# Antibody mutations against a DUF2853 family protein

An arginine stands out on the surface of the target, a DUF2853 family protein, offering an antibody a positive charge, a long aliphatic stem and backbone groups for hydrogen bonding. All structures and binding outcomes described here come from computation, not from measurement.

Target sequence: MSVNYADDIKRYQPNVDDKVVAAIVKHLGIALRSADASLVSCSSKDELATVRESWLKKKLGLTDDDAKLDKVIADVCTTMKAETRKSRVTFYYLIAEKTGKLASLAGA

Starting antibody Fv: VH: QITLKESGPTLVKPTQTLTLTCTVSGFSLTENEVHWIRQPPGKALEWLGVIDWDDDKSYNAAFMSRLTITKDNSKNQVVLTMNNMDPVDTATYYCARVKELFSPLDYWGQGTLVTVSS VL: DIQMTQSPSSLSASVGDRVTITCKASQDIYDLLAWYQQKPGKAPKLLIYDASSRFTGVPDRFSGSGYGTDFTFTISSLQPEDIATYFCQQYKLYPDTFGQGTKLEIK

Predicted complex (target, then binder):
């Protein structure tokens, strides 16, 4: 893939697993072809709820209550605070890292 | 061997709905994108839309109010529906495959000329 | 939408000539650009993808280069069977957009 998502992730994590990136790209699909949908807005409650339900619960299989999952999302928002245009691939990667799901994504 | 073939009417009257079927072989609709593209006679190619492996869709904004793309994975068919046809919609319509995200249109159907006239 | 400006619109050259066609994107598309050949009455055929990679079965006289906004397609030694219209296409952002084409003729 000629689009290099790993470079953006390296700003936060120097050791990027390319298999995890590939799994995230496959999950996101054609949303990455949209300038708006390829970014995450931390000020959009509806968008962050979609991340919680689709990424954290459904794909990552997390069973924690909404309050705990929302705290994970808020922590990643804080980690990426300096970046006004937050890459959805990077956002999803950092969530998977913080929740210990990198290995399972690499094996999928 | 990868193939795509467009089928459907070649003549449509203004205001009618066009339905075209793309029948594919040699690849799975659960692992590939299928795009629709048209070419008015003597003019440039126009991208219409896409359906991906998860049934997610994207349409060109110029057509999205009257365009629907659906598929049936088990029949290897992708269906284009375009409402309210007008003579300016006369074109050759193609379906084409994209193997994975951010990849080119690598295999095309032969195309079908659809003429819209009263 | 990302506009693709292709030049020239038509080109006449002799067998054996080196032919160059350019394509400019209205914004950065990295290397997400393809070149197609279309003969009259036929579907386009993919020649070059990711700006510089030849698709399977494409002769090595066809090549491409570029990154960002400026792209070049080259036929190193024109053959009679290369008479066609050539198009660029970007696939970074929807809608996919195409150049208007370059009609190539043999003198």

HC and LC mark the binder's heavy and light chains, each numbered sequentially rather than by an antibody scheme. The arginine, target R33, meets CDR-L3 and CDR-H3, while CDR-H2 lies against target I30 and CDR-L1 faces the target's N-terminus. Each trial mutates the current lead, which is initially the starting Fv.

Trial 1. Problem: Would you expect HC F102→I to destabilise the binder–target complex? Solution: Yes, the complex is predicted to be destabilised. This CDR-H3 phenylalanine rests against target M1, V3, Y5, L32 and R33, linking the N-terminus to the arginine's helix. The isoleucine variant has no reliably modelled pose, so a poor fit of its branched side chain is only a possibility.

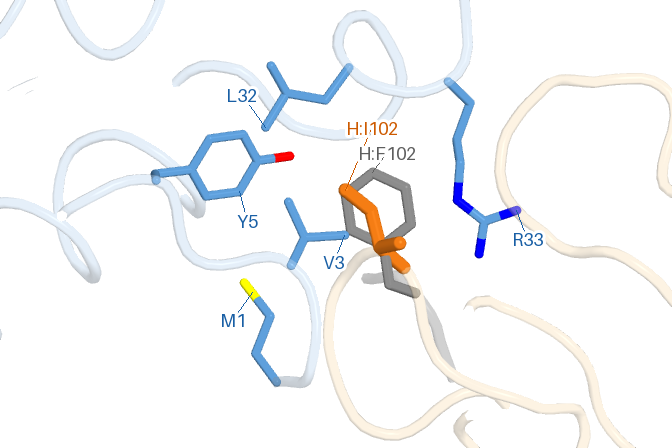
HC F102→I, with the old side chain in gray, the new one in orange and target M1, V3, Y5, L32 and R33 in blue. Dashes in these pictures mark polar contacts in a single prediction; a bond that most other predictions lack is treated as absent in the text.

Trial 2. Problem: Explain whether the LC Y91→H variant gains or loses affinity compared with the current lead. Solution: Neither; predicted affinity is about the same. Both residues make a backbone hydrogen bond from CDR-L3 to target R33, which may be why the smaller ring is tolerated. The lead keeps tyrosine.

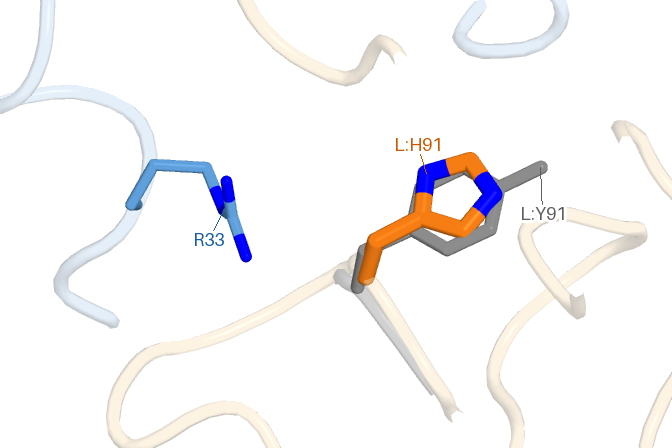
LC Y91→H beside target R33.

Trial 3. Problem: Give a verdict on LC L32→Y: tighter, looser, or same binding? Solution: Looser, by prediction. The CDR-L1 leucine only grazes target S2 and V3, and with tyrosine the complex cannot be placed with confidence. The ring may be too bulky here, although the contacts cannot establish that.

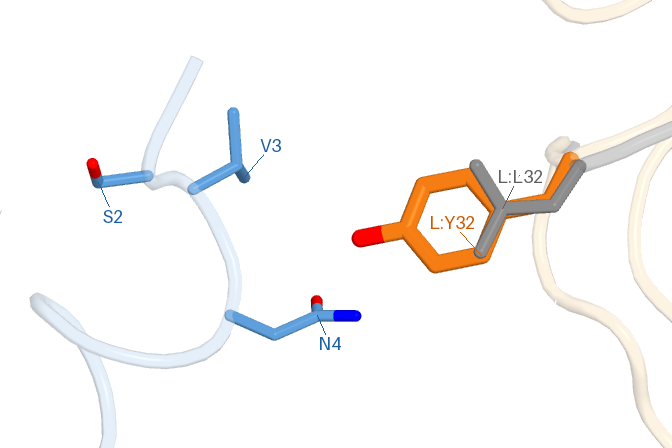
LC L32→Y near target S2, V3 and N4.

Trial 4. Problem: Does HC F102→D make this antibody a better binder? Solution: No, its computed binding is hardly different. Aspartate gives up packing with target M1, L32 and R33, but stays against V3 and forms a hydrogen bond to Y5. That polar bond plausibly compensates for the lost surface. Phenylalanine stays in the lead.

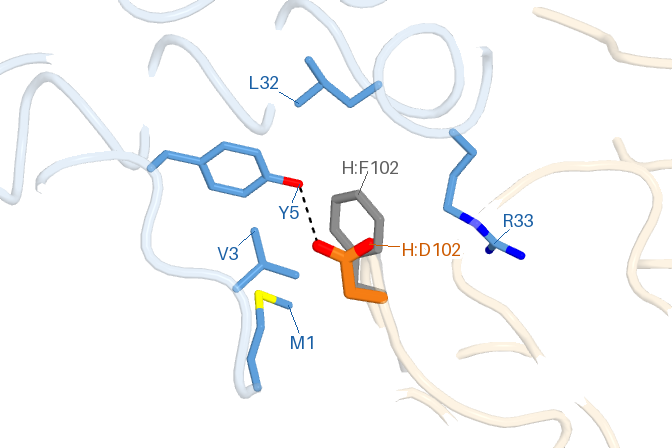
HC F102→D among target M1, V3, Y5, L32 and R33.

Trial 5. Problem: Is binding gained or reduced with LC L93→I? Solution: Neither; modelled binding is essentially unchanged. The CDR-L3 leucine lies against target R33, S34 and A35, whereas isoleucine merely brushes them. Close packing by this side chain therefore seems to contribute little, and the mutation is not kept.

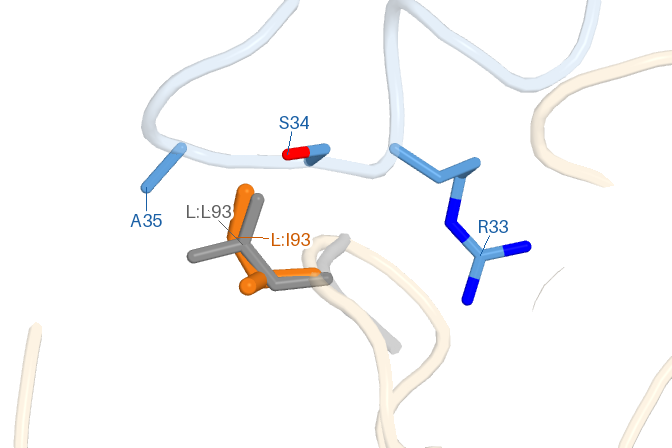
LC L93→I alongside target R33, S34 and A35.

Trial 6. Problem: Would you expect LC L32→E to destabilise the complex? Solution: Yes, destabilisation is predicted. Leucine makes only glancing contact with target S2 and V3, yet glutamate, like tyrosine, leaves no trustworthy pose. Since both an aromatic and an acidic replacement do worse, a modest aliphatic side chain may help support the surrounding loops.

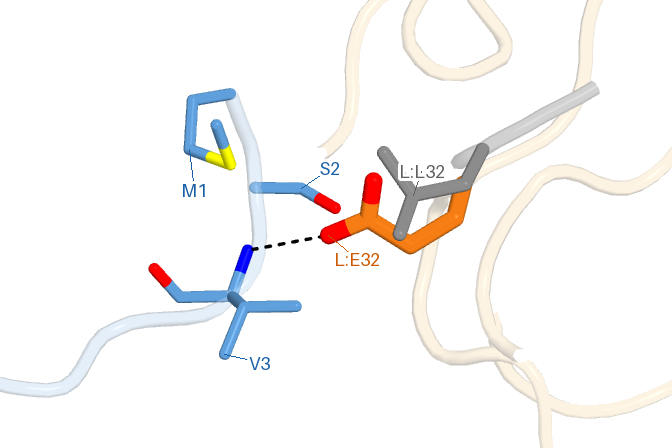
LC L32→E near target M1, S2 and V3.

Trial 7. Problem: Explain whether the LC K92→L variant gains or loses affinity for the target. Solution: It gains predicted affinity and becomes the current lead. This CDR-L3 position keeps its backbone hydrogen bond to target R33, and LC L32 now settles against target S2. The gain may come from that closer fit, or from removing a positive charge near the arginine.

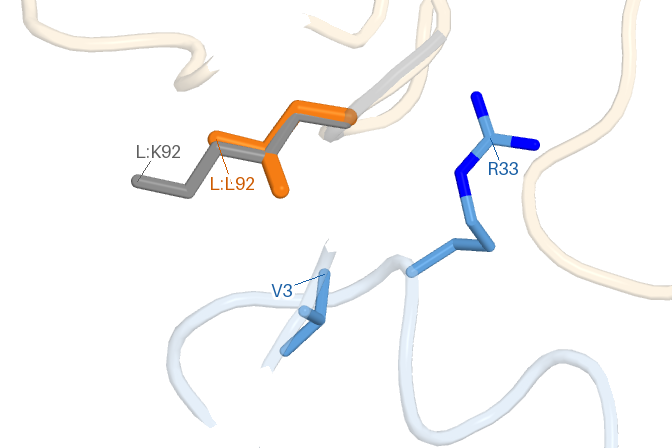
LC K92→L with target V3 and R33.

Trial 8. Problem: Give a verdict on HC F102→Q: tighter, looser, or same binding? Solution: Much looser, as computed. Phenylalanine spans target M1, V3, Y5, L32 and R33, while the glutamine variant yields no dependable structure. Polarity alone is an unlikely cause, because aspartate is tolerated in the earlier lead. Perhaps glutamine loses the ring's packing without finding a compensating hydrogen bond.

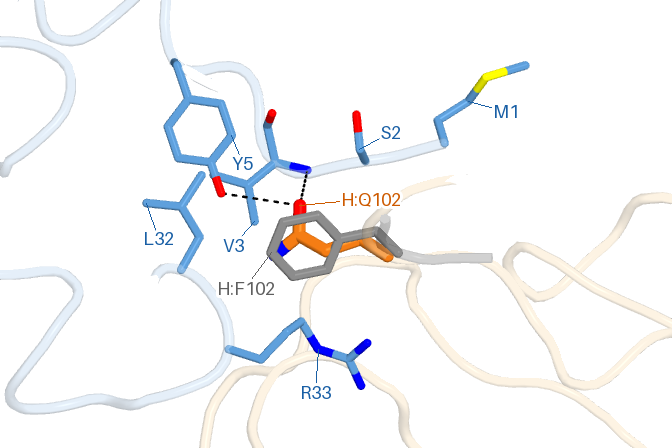
HC F102→Q among target M1, S2, V3, Y5, L32 and R33.

Trial 9. Problem: Does LC Y94→L make this antibody a better binder? Solution: Yes, it is predicted to be far better, and the mutation joins LC K92→L in the current lead. Leucine preserves this CDR-L3 position's packing and main-chain hydrogen bond with target R33. It loses tyrosine's contact with target I30, and LC L93 eases away from target S34 and A35. These losses do not explain the gain, though a smaller side chain might let the loop sit around the arginine with less strain.

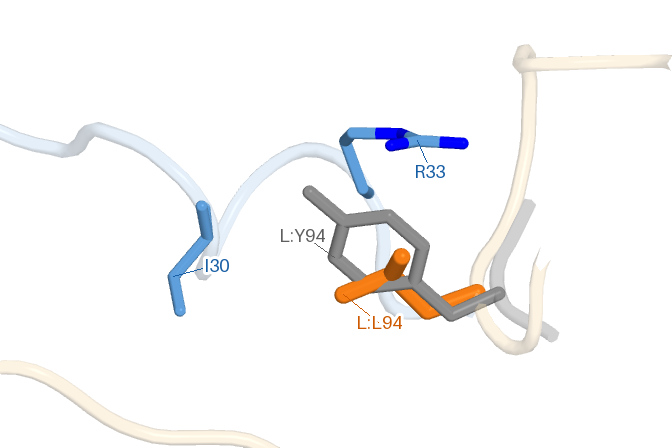
LC Y94→L next to target I30 and R33.

Trial 10. Problem: Is binding gained or reduced with HC F102→W? Solution: Predicted binding is greatly reduced. In the current lead, phenylalanine touches target M1, V3, L32 and R33. Tryptophan reaches all of these plus Y5, and HC E33 gains contact with target I30, so the contacts do not account for the loss. The larger ring may crowd the site, since touching more residues need not mean fitting them well.

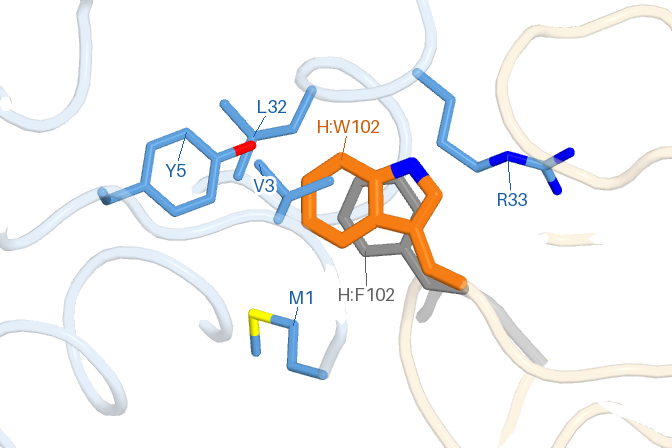
HC F102→W among target M1, V3, Y5, L32 and R33.

Trial 11. Problem: Would you expect LC Y91→W to destabilise the complex? Solution: Yes, the modelled complex is less stable. Tryptophan retains the backbone hydrogen bond to target R33, and LC L93 regains target S34, but LC L92 loses its own backbone bond to the arginine. Given that histidine is tolerated here, the bulkier indole may be displacing the neighbouring backbone.

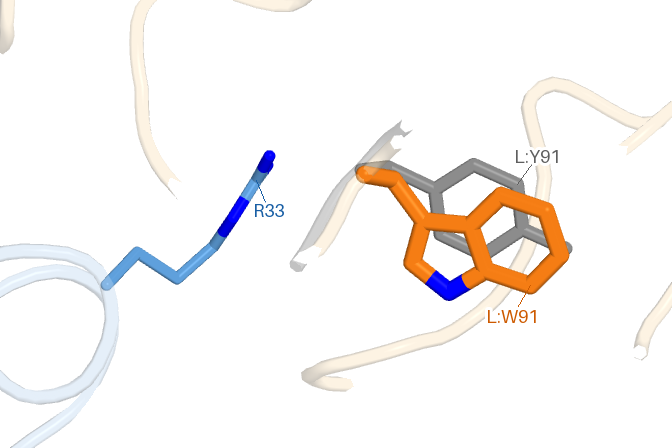
LC Y91→W beside target R33.

Trial 12. Problem: Explain whether the HC D54→N variant gains or loses affinity compared with the current lead. Solution: It gains computed affinity, and the mutation is carried forward. The CDR-H2 aspartate scarcely reaches target H27, whereas asparagine hydrogen-bonds to the backbone of target K26 and H27. Its amide can donate hydrogen bonds to carbonyl oxygens, as a carboxylate cannot, which probably explains the benefit. Packing also appears between HC E33 and target I30, and between LC L93 and target S34.

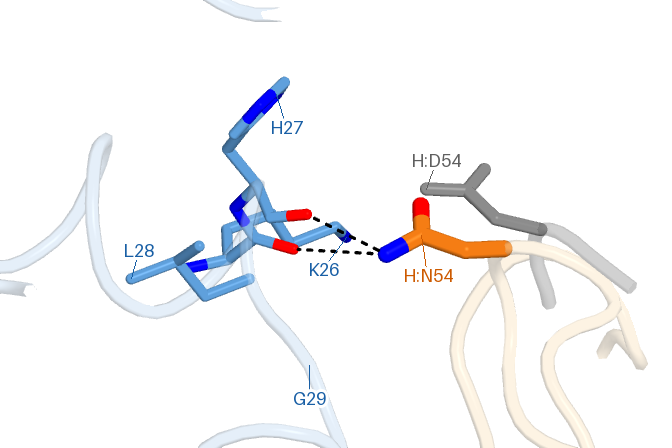
HC D54→N near target K26, H27, L28 and G29.

Trial 13. Problem: Give a verdict on LC D96→W: tighter, looser, or same binding? Solution: Far looser, according to the prediction. The CDR-L3 aspartate forms a salt bridge with target R33, while tryptophan simply leans on that residue. HC E33 takes up a salt bridge to the arginine, and target I30 trades its contacts with HC E33, D56 and L101 for HC V50 and S58. The substitute charge pair apparently cannot make up for losing the original and rearranging the interface.

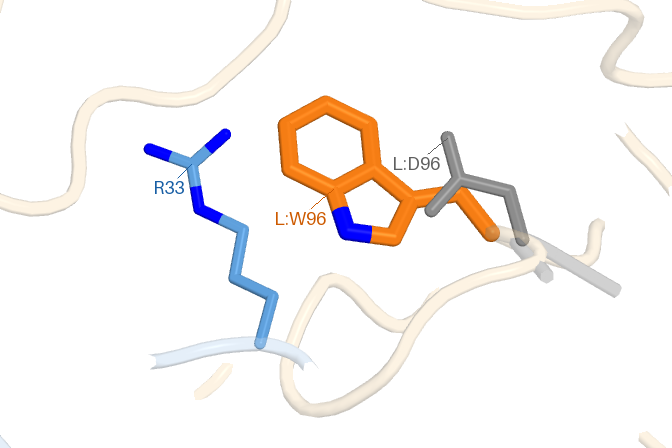
LC D96→W with target R33.

Trial 14. Problem: Does LC D50→Q make this antibody a better binder? Solution: No, it is expected to bind about the same. Neither residue at this CDR-L2 position holds a lasting contact with the target, so removing the charge probably matters little. The lead keeps aspartate.

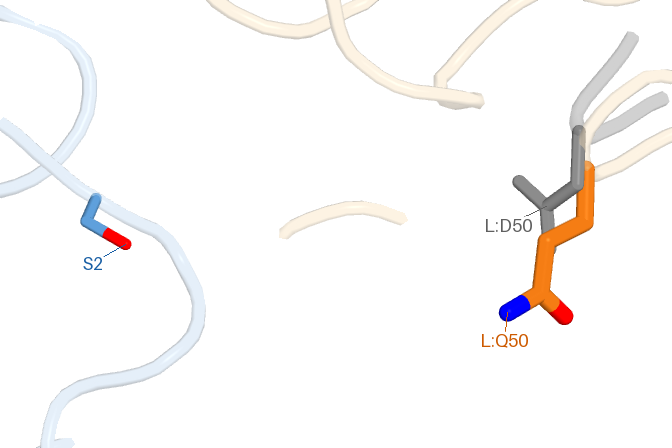
LC D50→Q shown with target S2.

Trial 15. Problem: Is binding gained or reduced with LC D31→S? Solution: Neither; predicted binding is roughly unchanged. The CDR-L1 aspartate hydrogen-bonds to target S2, which serine only skims, and HC F102 also loses contact with target M1. These interactions at the very start of the target chain appear dispensable. The current lead stands.

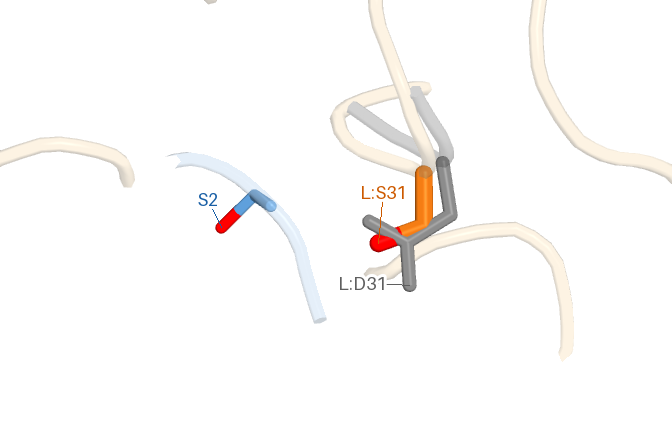
LC D31→S next to target S2.

Trial 16. Problem: Would you expect HC N54→E to destabilise the complex? Solution: Yes, its computed stability falls. Asparagine's hydrogen bonds to the backbone of target K26 and H27 give way to faint contact. Both glutamate and aspartate do worse than asparagine, which suggests that this position needs a hydrogen-bond donor and that a longer acid is no substitute.

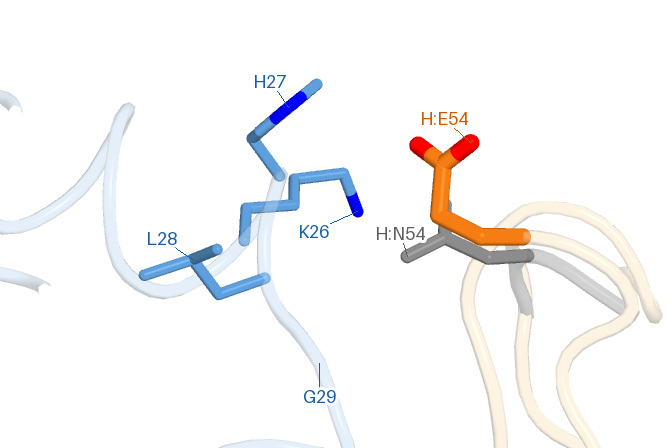
HC N54→E near target K26, H27, L28 and G29.

Trial 17. Problem: Explain whether the HC D56→R variant gains or loses affinity for the target. Solution: Neither; modelled affinity is largely conserved. Like aspartate, arginine at this CDR-H2 position rests on target I30, and it adds packing with target L28 and hydrogen bonds to the backbone of H27 and L28. The cost of ordering and desolvating a long, charged side chain may cancel these additions. The mutation is not kept.

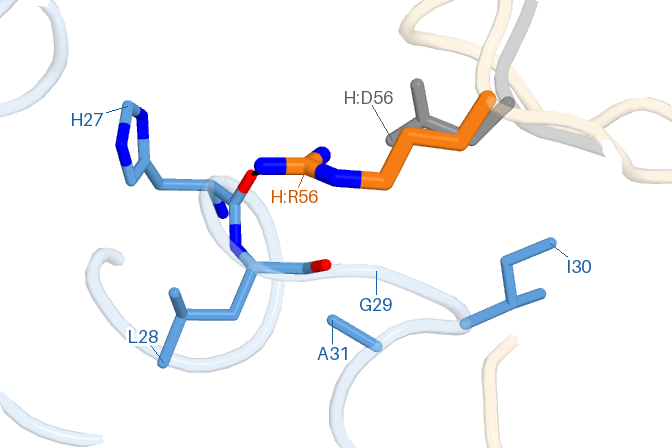
HC D56→R alongside target H27, L28, G29, I30 and A31.

The best design overall carries HC D54→N + LC K92→L + LC Y94→L. It is predicted to bind far better than the starting Fv, and its interface is modelled with confidence.

Final sequence: VH: QITLKESGPTLVKPTQTLTLTCTVSGFSLTENEVHWIRQPPGKALEWLGVIDWNDDKSYNAAFMSRLTITKDNSKNQVVLTMNNMDPVDTATYYCARVKELFSPLDYWGQGTLVTVSS VL: DIQMTQSPSSLSASVGDRVTITCKASQDIYDLLAWYQQKPGKAPKLLIYDASSRFTGVPDRFSGSGYGTDFTFTISSLQPEDIATYFCQQYLLLPDTFGQGTKLEIK

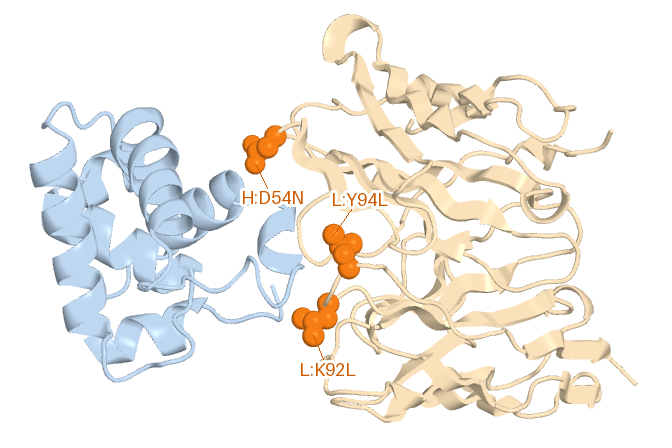
The whole final complex, with the target in pale blue, the binder in pale orange and the side chains of HC D54→N + LC K92→L + LC Y94→L as orange spheres.

The predictions favour a binder that surrounds target R33. LC D96 supplies the opposing charge, while LC Y91, L92 and L94 make backbone hydrogen bonds. Leucine is preferred to lysine at LC 92 and strongly preferred to tyrosine at LC 94. Nearby, HC E33, D52, D56 and L101 gather around target I30, and HC 54 does best with a neutral amide that can bond to the backbone of target K26 and H27. At HC 102, phenylalanine bridges to the target's N-terminal residues, and aspartate is the only tested replacement that keeps pace.

The predictions disfavour tryptophan at HC 102, LC 91 and LC 96, isoleucine or glutamine at HC 102, an acid at HC 54, and tyrosine or glutamate in place of LC L32. They leave some freedom at LC 31, LC 50, LC 93 and HC 56, where the tested mutations make little difference to expected binding.